# A minibinder against a Pseudomonas RimI-like enzyme

The target was the ribosomal protein S18 acetylase RimI-like enzyme from Pseudomonas.

Target sequence: MSSNSLIVRPATSADASAIASVQVLSWQQAYAGLIPDQYLGALQRSISRREAFWCESIAAGRTHLSLVCVNQQVIGFIAIGPCRDEGVSAGEMGEVTALYLLPGYWRTGAGRALWAAGLRRLVEQGYRQAMLWVLSENVRARRFYDQAGWLPEPDSERSLLIGGASLREIRYRSPMLSSMPGR

Starting minibinder: MLTKEQIYQKAYNGRPLLFLDRVDILARNGLSEEEIIRKLAEETGKVTEQEVRDLFNQIREYLSKEFGLPKHP

Co-folded model of the target and the binder:
Amino acid sequence: MSSNSLIVRPATSADASAIASVQVLSWQQAYAGLIPDQYLGALQRSISRREAFWCESIAAGRTHLSLVCVNQQVIGFIAIGPCRDEGVSAGEMGEVTALYLLPGYWRTGAGRALWAAGLRRLVEQGYRQAMLWVLSENVRARRFYDQAGWLPEPDSERSLLIGGASLREIRYRSPMLSSMPGR
Amino acid sequence: MLTKEQIYQKAYNGRPLLFLDRVDILARNGLSEEEIIRKLAEETGKVTEQEVRDLFNQIREYLSKEFGLPKHP
């Protein structure tokens, strides 16, 4: 599969339905066996609520999304914005708040293309560094962030309750974004 | 009284969709609002029943104010 079939572009509010669908499908695949099946199954009913969330967030300018598409179909997205964590300078610290791909598109270069777009957007917004939270057991995502030069913060691990299940997540911090090689 | 954003940060790591999705599941399983409040305070272990009740009230106030929608059972 060649990278020439992948189109990366900014999202608009008109993309909210596709974004919501990708998010639900990615969660159902990524968290099977970690989150209760009743919760994962119920996510399909939440698509309208998720669509409204993304539509409003994009329209308000609080989050910036880039999409990756194949044959006009949205197959993944990355979302960035100001860091949401307490005790952090929101003007200087950004956050990658979502990075999702449909399962059939892993190892196609789509993830790297979205990542590059997200990093460019973080720099354009003026952030000096960025953070993200990832499930501690998500080995694939952590390997991706490790290879991208981001570092886990060793004392950041915390619990997260999803659908009644207690999971662990850990925060990663980027190097100074101005010192990173041009994508 | 904590704002809804502060309560989300305290119990849901800043992720309101986790709260909303869980409320939907519990309601569809037949729990009343008071039963949901008790369940969420217990299962999170990070907010009191009163804080969860405040969150519900703030959400209803926000929806009524911003969208003119009636409250939903």

Every structure and binding outcome here was computed, not measured.

## Helices 2 and 3 and a nearby loop

The first trial was D21E/E43Q. Binder Asp21 hydrogen-bonded to target Tyr39 and formed salt bridges with target Arg49 and Arg50, while binder Glu43 rested on target Leu161. The result was a looser predicted binder than the starting design, which remained the incumbent. No reliable pose emerged; a longer acid may have fitted poorly at position 21, but neither replacement was tested alone.

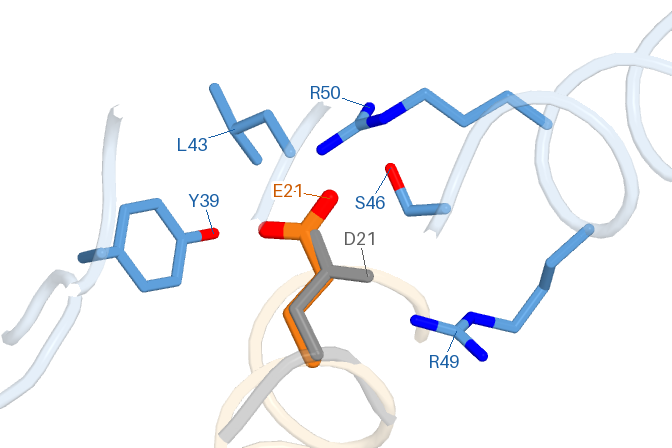
D21E on the earlier pose, with the old side chain gray, the new one orange, and target residues including Tyr39, Arg49 and Arg50 blue. Dashes in these pictures mark polar contacts in a single prediction; a bond that most other predictions lack is treated as absent in the text.

R28N replaced a binder arginine that lay against target Arg45 despite their like charges. Predicted recognition deteriorated. The complex could not be modelled confidently, but removing the repulsion apparently was not enough.

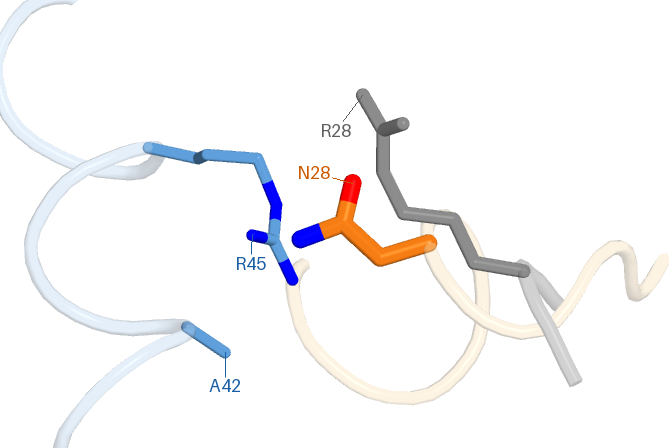
R28N beside target Ala42 and Arg45.

E43I put a branched hydrophobic residue where the binder's glutamate met target Leu161. The prediction classed it as roughly affinity-neutral, and the incumbent stayed. Isoleucine only grazed that leucine, so probably buried little extra surface.

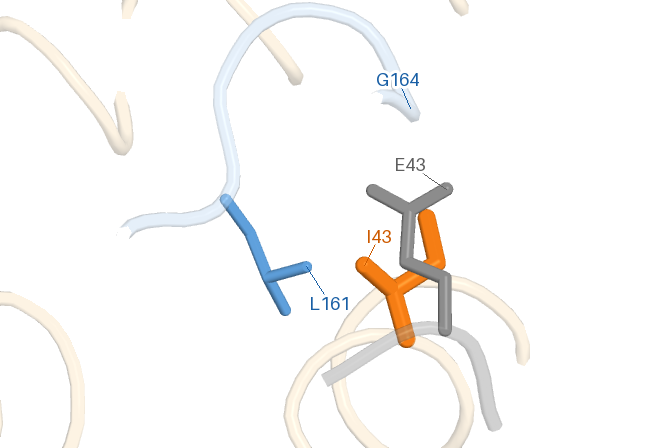
E43I near target Leu161 and Gly164.

K46N changed a binder loop lysine that brushed target Ser159. Carrying it, the binder was predicted to attach far more firmly and became the incumbent. The asparagine made no lasting target contact, but binder Thr44 now met target Leu161, and binder Phe67 met target Arg49. The benefit seemed indirect, perhaps a change in how the binder sat.

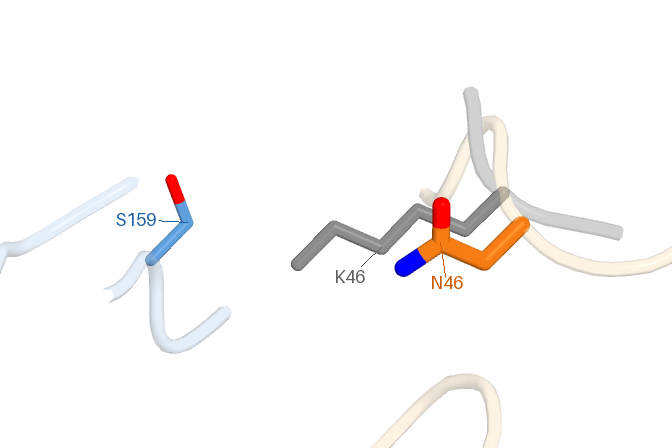
K46N near target Ser159.

E43L returned to the binder glutamate lying on target Leu161. Against the new incumbent, its prediction was far worse. Leucine kept that contact and binder Gln9 gained a hydrogen bond to the target's Arg84 backbone, but binder Asn13 lost its hold on target Ser159, Leu160 and Glu169. That disruption elsewhere plausibly explained the cost.

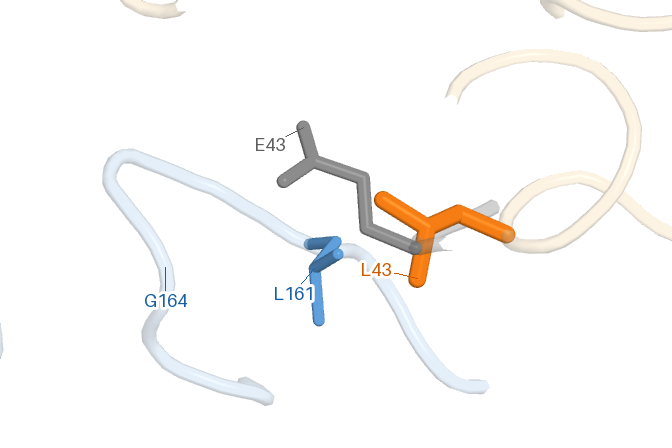
E43L near target Leu161 and Gly164.

R28H exchanged the binder arginine against target Arg45 for histidine. Under this replacement, predicted affinity fell sharply. There was no dependable pose to explain why.

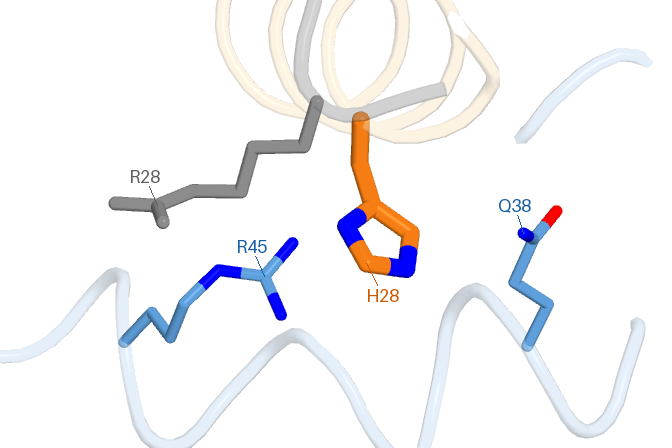
R28H on the earlier pose, with target Gln38 and Arg45.

L20P replaced a leucine in binder helix 2 that leaned on target Arg49. This gave a much looser predicted binder, with no trustworthy pose. Proline lacks the backbone amide hydrogen used in helical bonding and may have distorted the helix.

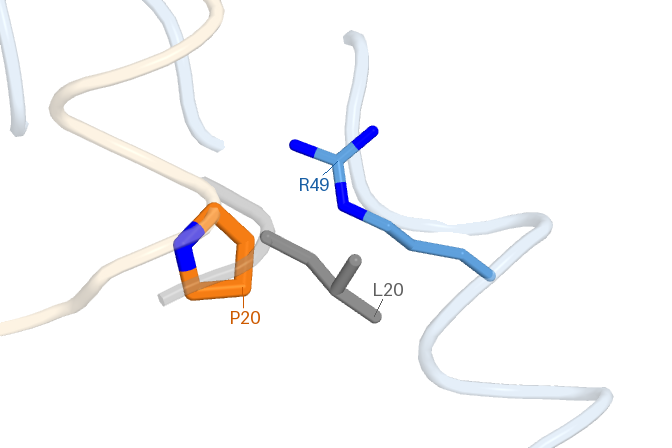
L20P on the earlier pose, with target Arg49.

R22Q removed the charge from a binder residue resting against target Gly163. Predicted recognition improved, and the replacement joined K46N in the incumbent. Glutamine kept the glycine contact, although binder Leu20 eased away from target Arg49 and binder Glu43 from target Leu161. A smaller, neutral side chain may have suited this target loop, but the contacts alone did not explain the gain.

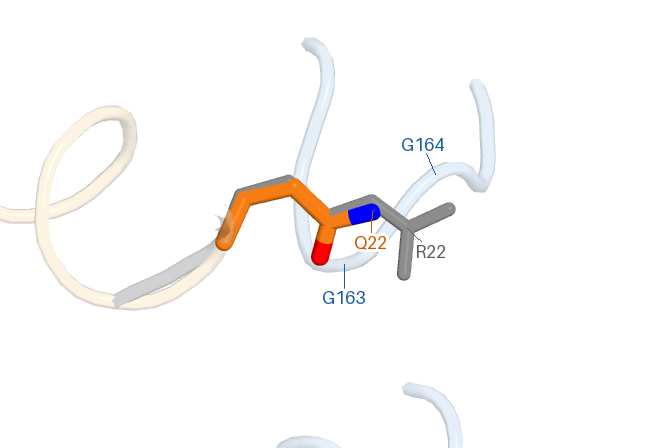
R22Q beside target Gly163 and Gly164.

## Contacts with the target's strands and helical arginines

R15S/F67Y changed binder Arg15, which formed a salt bridge with target Glu169 and touched target Leu160, and binder Phe67, which lay on target Arg49. The pair was predicted to be strongly affinity-reducing. Serine made no steady contact, while tyrosine hydrogen-bonded to target Arg49. Despite some new contacts elsewhere, binder Asp24 lost its bridge to that arginine and binder Asn13 its bond to target Ser159. Either replacement could have been responsible.

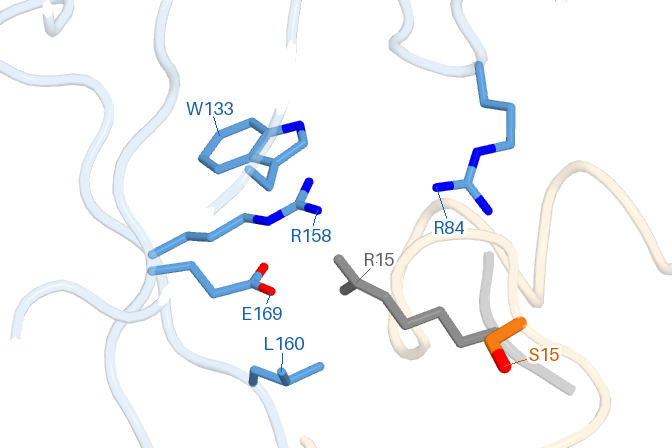
R15S among target Arg84, Arg158, Leu160 and Glu169.

D24N neutralized the binder aspartate bridging target Arg45 and Arg49. With it, the binder was expected to attach far less firmly. No convincing pose emerged, but since asparagine is nearly the same size, the lost charge was the likely cause.

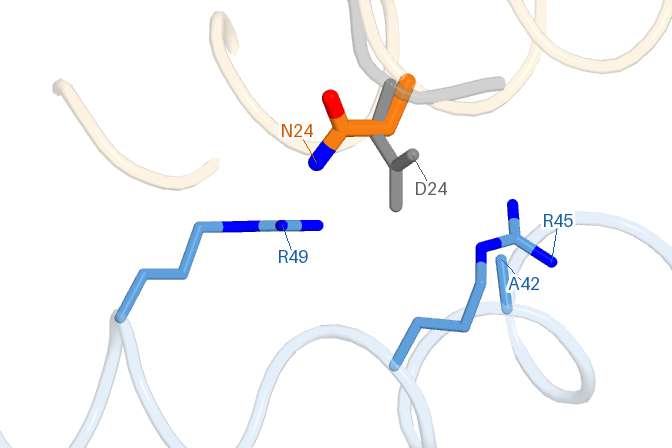
D24N on the earlier pose, with target Ala42, Arg45 and Arg49.

E43T shortened a binder glutamate that by now only skimmed target Leu161 and Gly164. Its prediction was worse than the incumbent's. Threonine still grazed the leucine, while binder Ile25 lost contact with target Gln38, possibly reflecting a shift in seating.

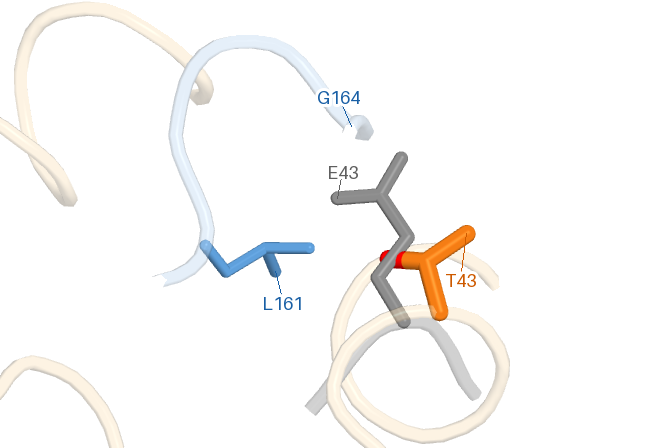
E43T near target Leu161 and Gly164.

N13D/F67Q altered binder Asn13, which lay against target Arg158 and Leu160 and hydrogen-bonded to the target's Glu169 and Ser159 backbone, along with binder Phe67 on target Arg49. Predicted affinity dropped steeply. Aspartate gained a salt bridge to target Arg158 but lost those hydrogen bonds and brought a like charge close to target Glu169, while glutamine hardly reached target Arg49. Both changes may have contributed.

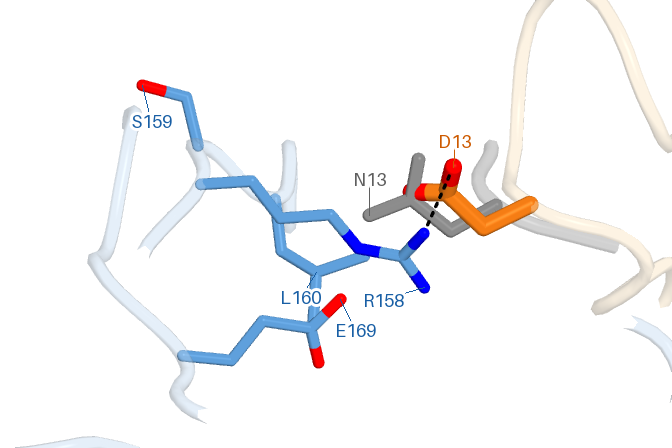
N13D with target Arg158, Ser159, Leu160 and Glu169.

## Helix 2 and the loop leading into it

L17R/F67Y replaced binder Leu17, nestled against target Arg49, Arg50 and Phe53, and binder Phe67, also on target Arg49. The result was a far looser predicted binder, without a reliable pose. Adding a positive charge beside arginines was a plausible fault, though the tyrosine could not be excluded.

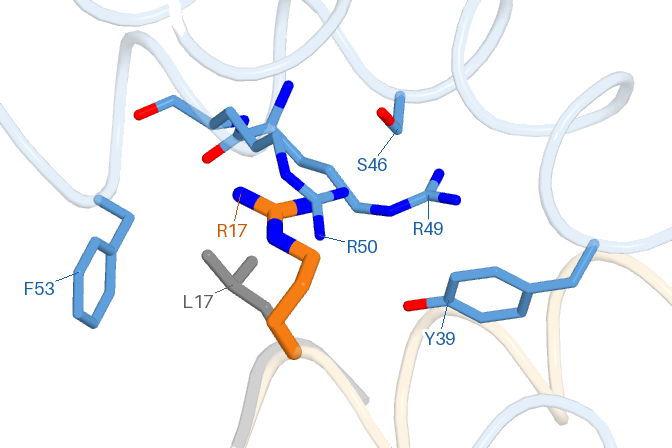
L17R on the earlier pose, with target Arg49, Arg50 and Phe53.

L17Y/E66D changed the same leucine together with binder Glu66, which brushed target Ser48. Predicted recognition deteriorated. Tyrosine retained only the packing on target Arg50, the new aspartate grazed target Arg49, and binder Asp24 lost its bridge to Arg49. That thinner grip on the target helix may have explained the decline.

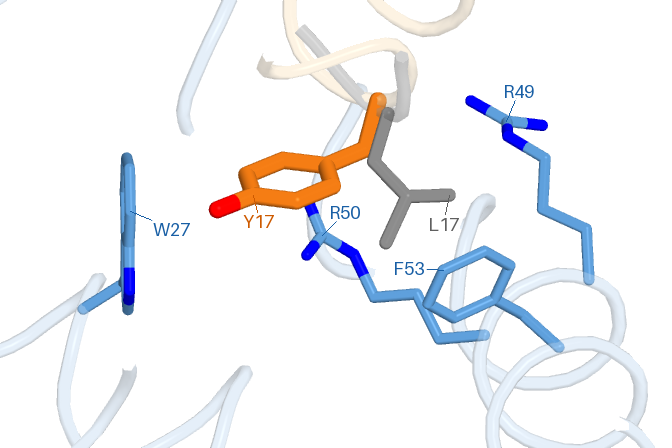
L17Y with target Trp27, Arg49, Arg50 and Phe53.

L17F/R28H again replaced that leucine, along with the binder arginine against target Arg45. The pair was computed to be affinity-enhancing and entered the incumbent. Phenylalanine kept contact with target Arg49, Arg50 and Phe53, histidine met target Arg45 without the like-charge pairing, and binder Glu43 settled on target Gly164. An aromatic ring can pack well against both arginine and phenylalanine. Yet L17F was never tested alone, and R28H had fared badly in an earlier incumbent, so the credit belonged to the pair.

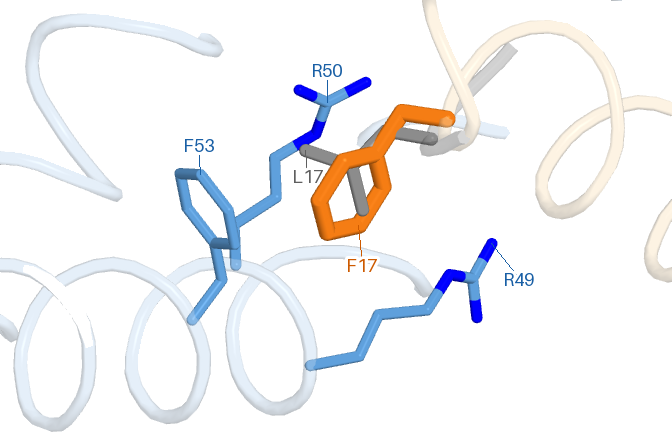
L17F against target Arg49, Arg50 and Phe53.

L20S replaced a binder leucine now only glancing off target Arg49. Carrying serine, the binder was predicted to hold less firmly. The marginal contact persisted and offered no explanation; serine's lower helix propensity may have mattered.

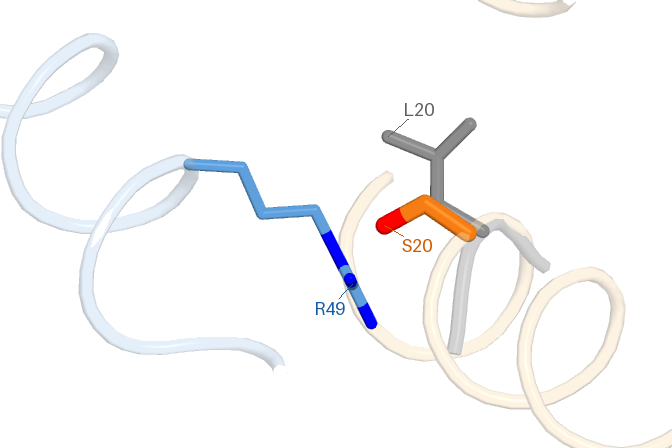
L20S near target Arg49.

D21M/I25W changed binder Asp21, bonded to target Tyr39, Arg49 and Arg50, and binder Ile25, seated on target Gln38, Tyr39 and Ala42. Against the incumbent, the prediction was much worse. Tryptophan kept isoleucine's partners and methionine lay against target Tyr39, Ala42 and Leu43, but the aspartate's hydrogen bond and salt bridges vanished. Binder Asn13 also lost contact with target Ser159 and Leu160. The added hydrophobic bulk apparently could not compensate.

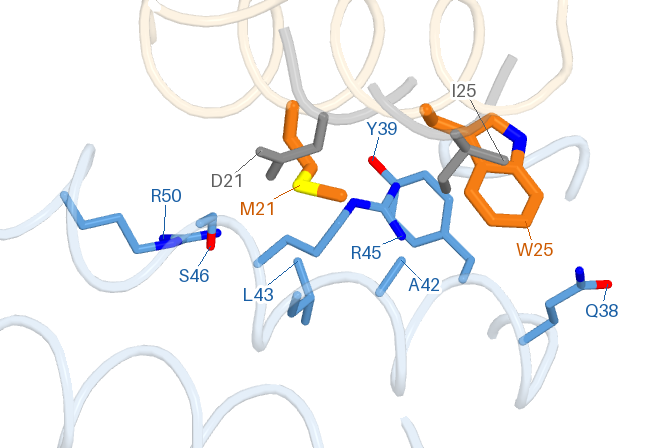
D21M/I25W with target residues including Gln38, Tyr39, Ala42, Leu43 and Arg50.

R15Q neutralized the binder arginine that bridged to target Glu169 while sitting near target Arg84 and Arg158. Modelled affinity moved sharply downward. Glutamine only brushed target Trp27 and Thr97, and binder Asn13 lost contact with target Ser159 and Leu160 while gaining a hydrogen bond to target Arg158. As the serine trial had also suggested, the salt bridge probably outweighed the nearby repulsion and helped position the loop.

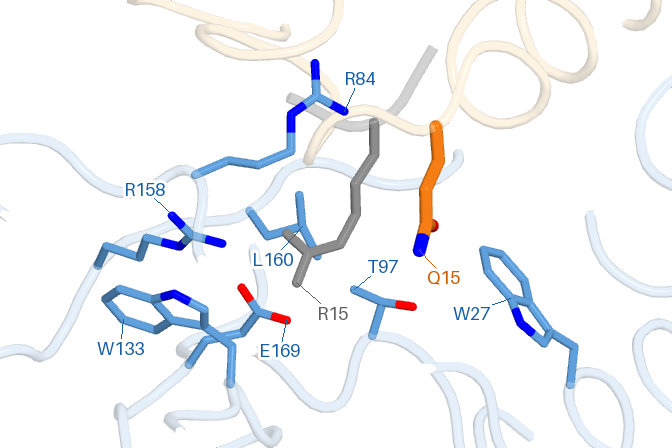
R15Q with target residues including Trp27, Arg84, Thr97, Arg158 and Glu169.

## The interface as a whole

The best design carried L17F/R22Q/R28H/K46N and was predicted to bind far better than the start, with a confidently modelled interface.

Final sequence: MLTKEQIYQKAYNGRPFLFLDQVDILAHNGLSEEEIIRKLAEETGNVTEQEVRDLFNQIREYLSKEFGLPKHP

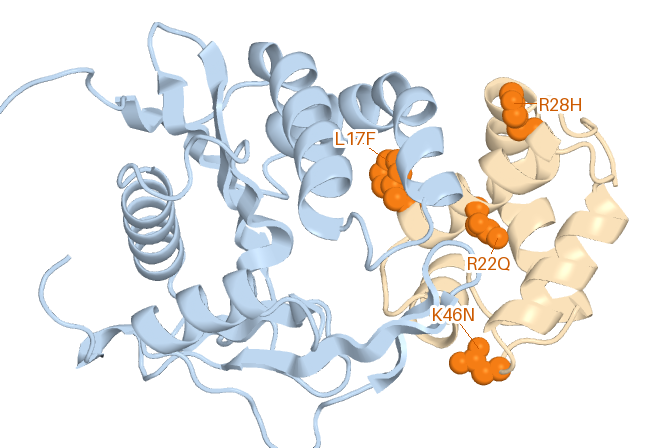
The final complex, with the target pale blue, the binder pale orange and the changed side chains as orange spheres.

Along the target's arginine-rich helical surface, the predictions favored aspartates at binder positions 21 and 24, between them pairing with target Arg45, Arg49 and Arg50. Hydrophobic residues flanked these acids: binder Phe17 on target Arg49, Arg50 and Phe53, binder Ile25 around target Tyr39, and binder Phe67 on target Arg49, which also paired with binder Glu66.

At the target's strands, they favored a hydrogen-bonding amide at binder position 13, an arginine at 15 to reach target Glu169, and the unchanged binder Leu18 against target Leu160 and Ile162. Around the binder's rim, they preferred neutral Gln22 and Asn46, with His28 succeeding only alongside Phe17.

The predictions argued against neutralizing binder Asp24 or Arg15, putting proline or serine at position 20, or replacing Glu43, where nothing tried helped. On the weaker evidence of paired replacements, they also discouraged altering binder Asn13, Asp21 or Phe67, or placing arginine or tyrosine at position 17.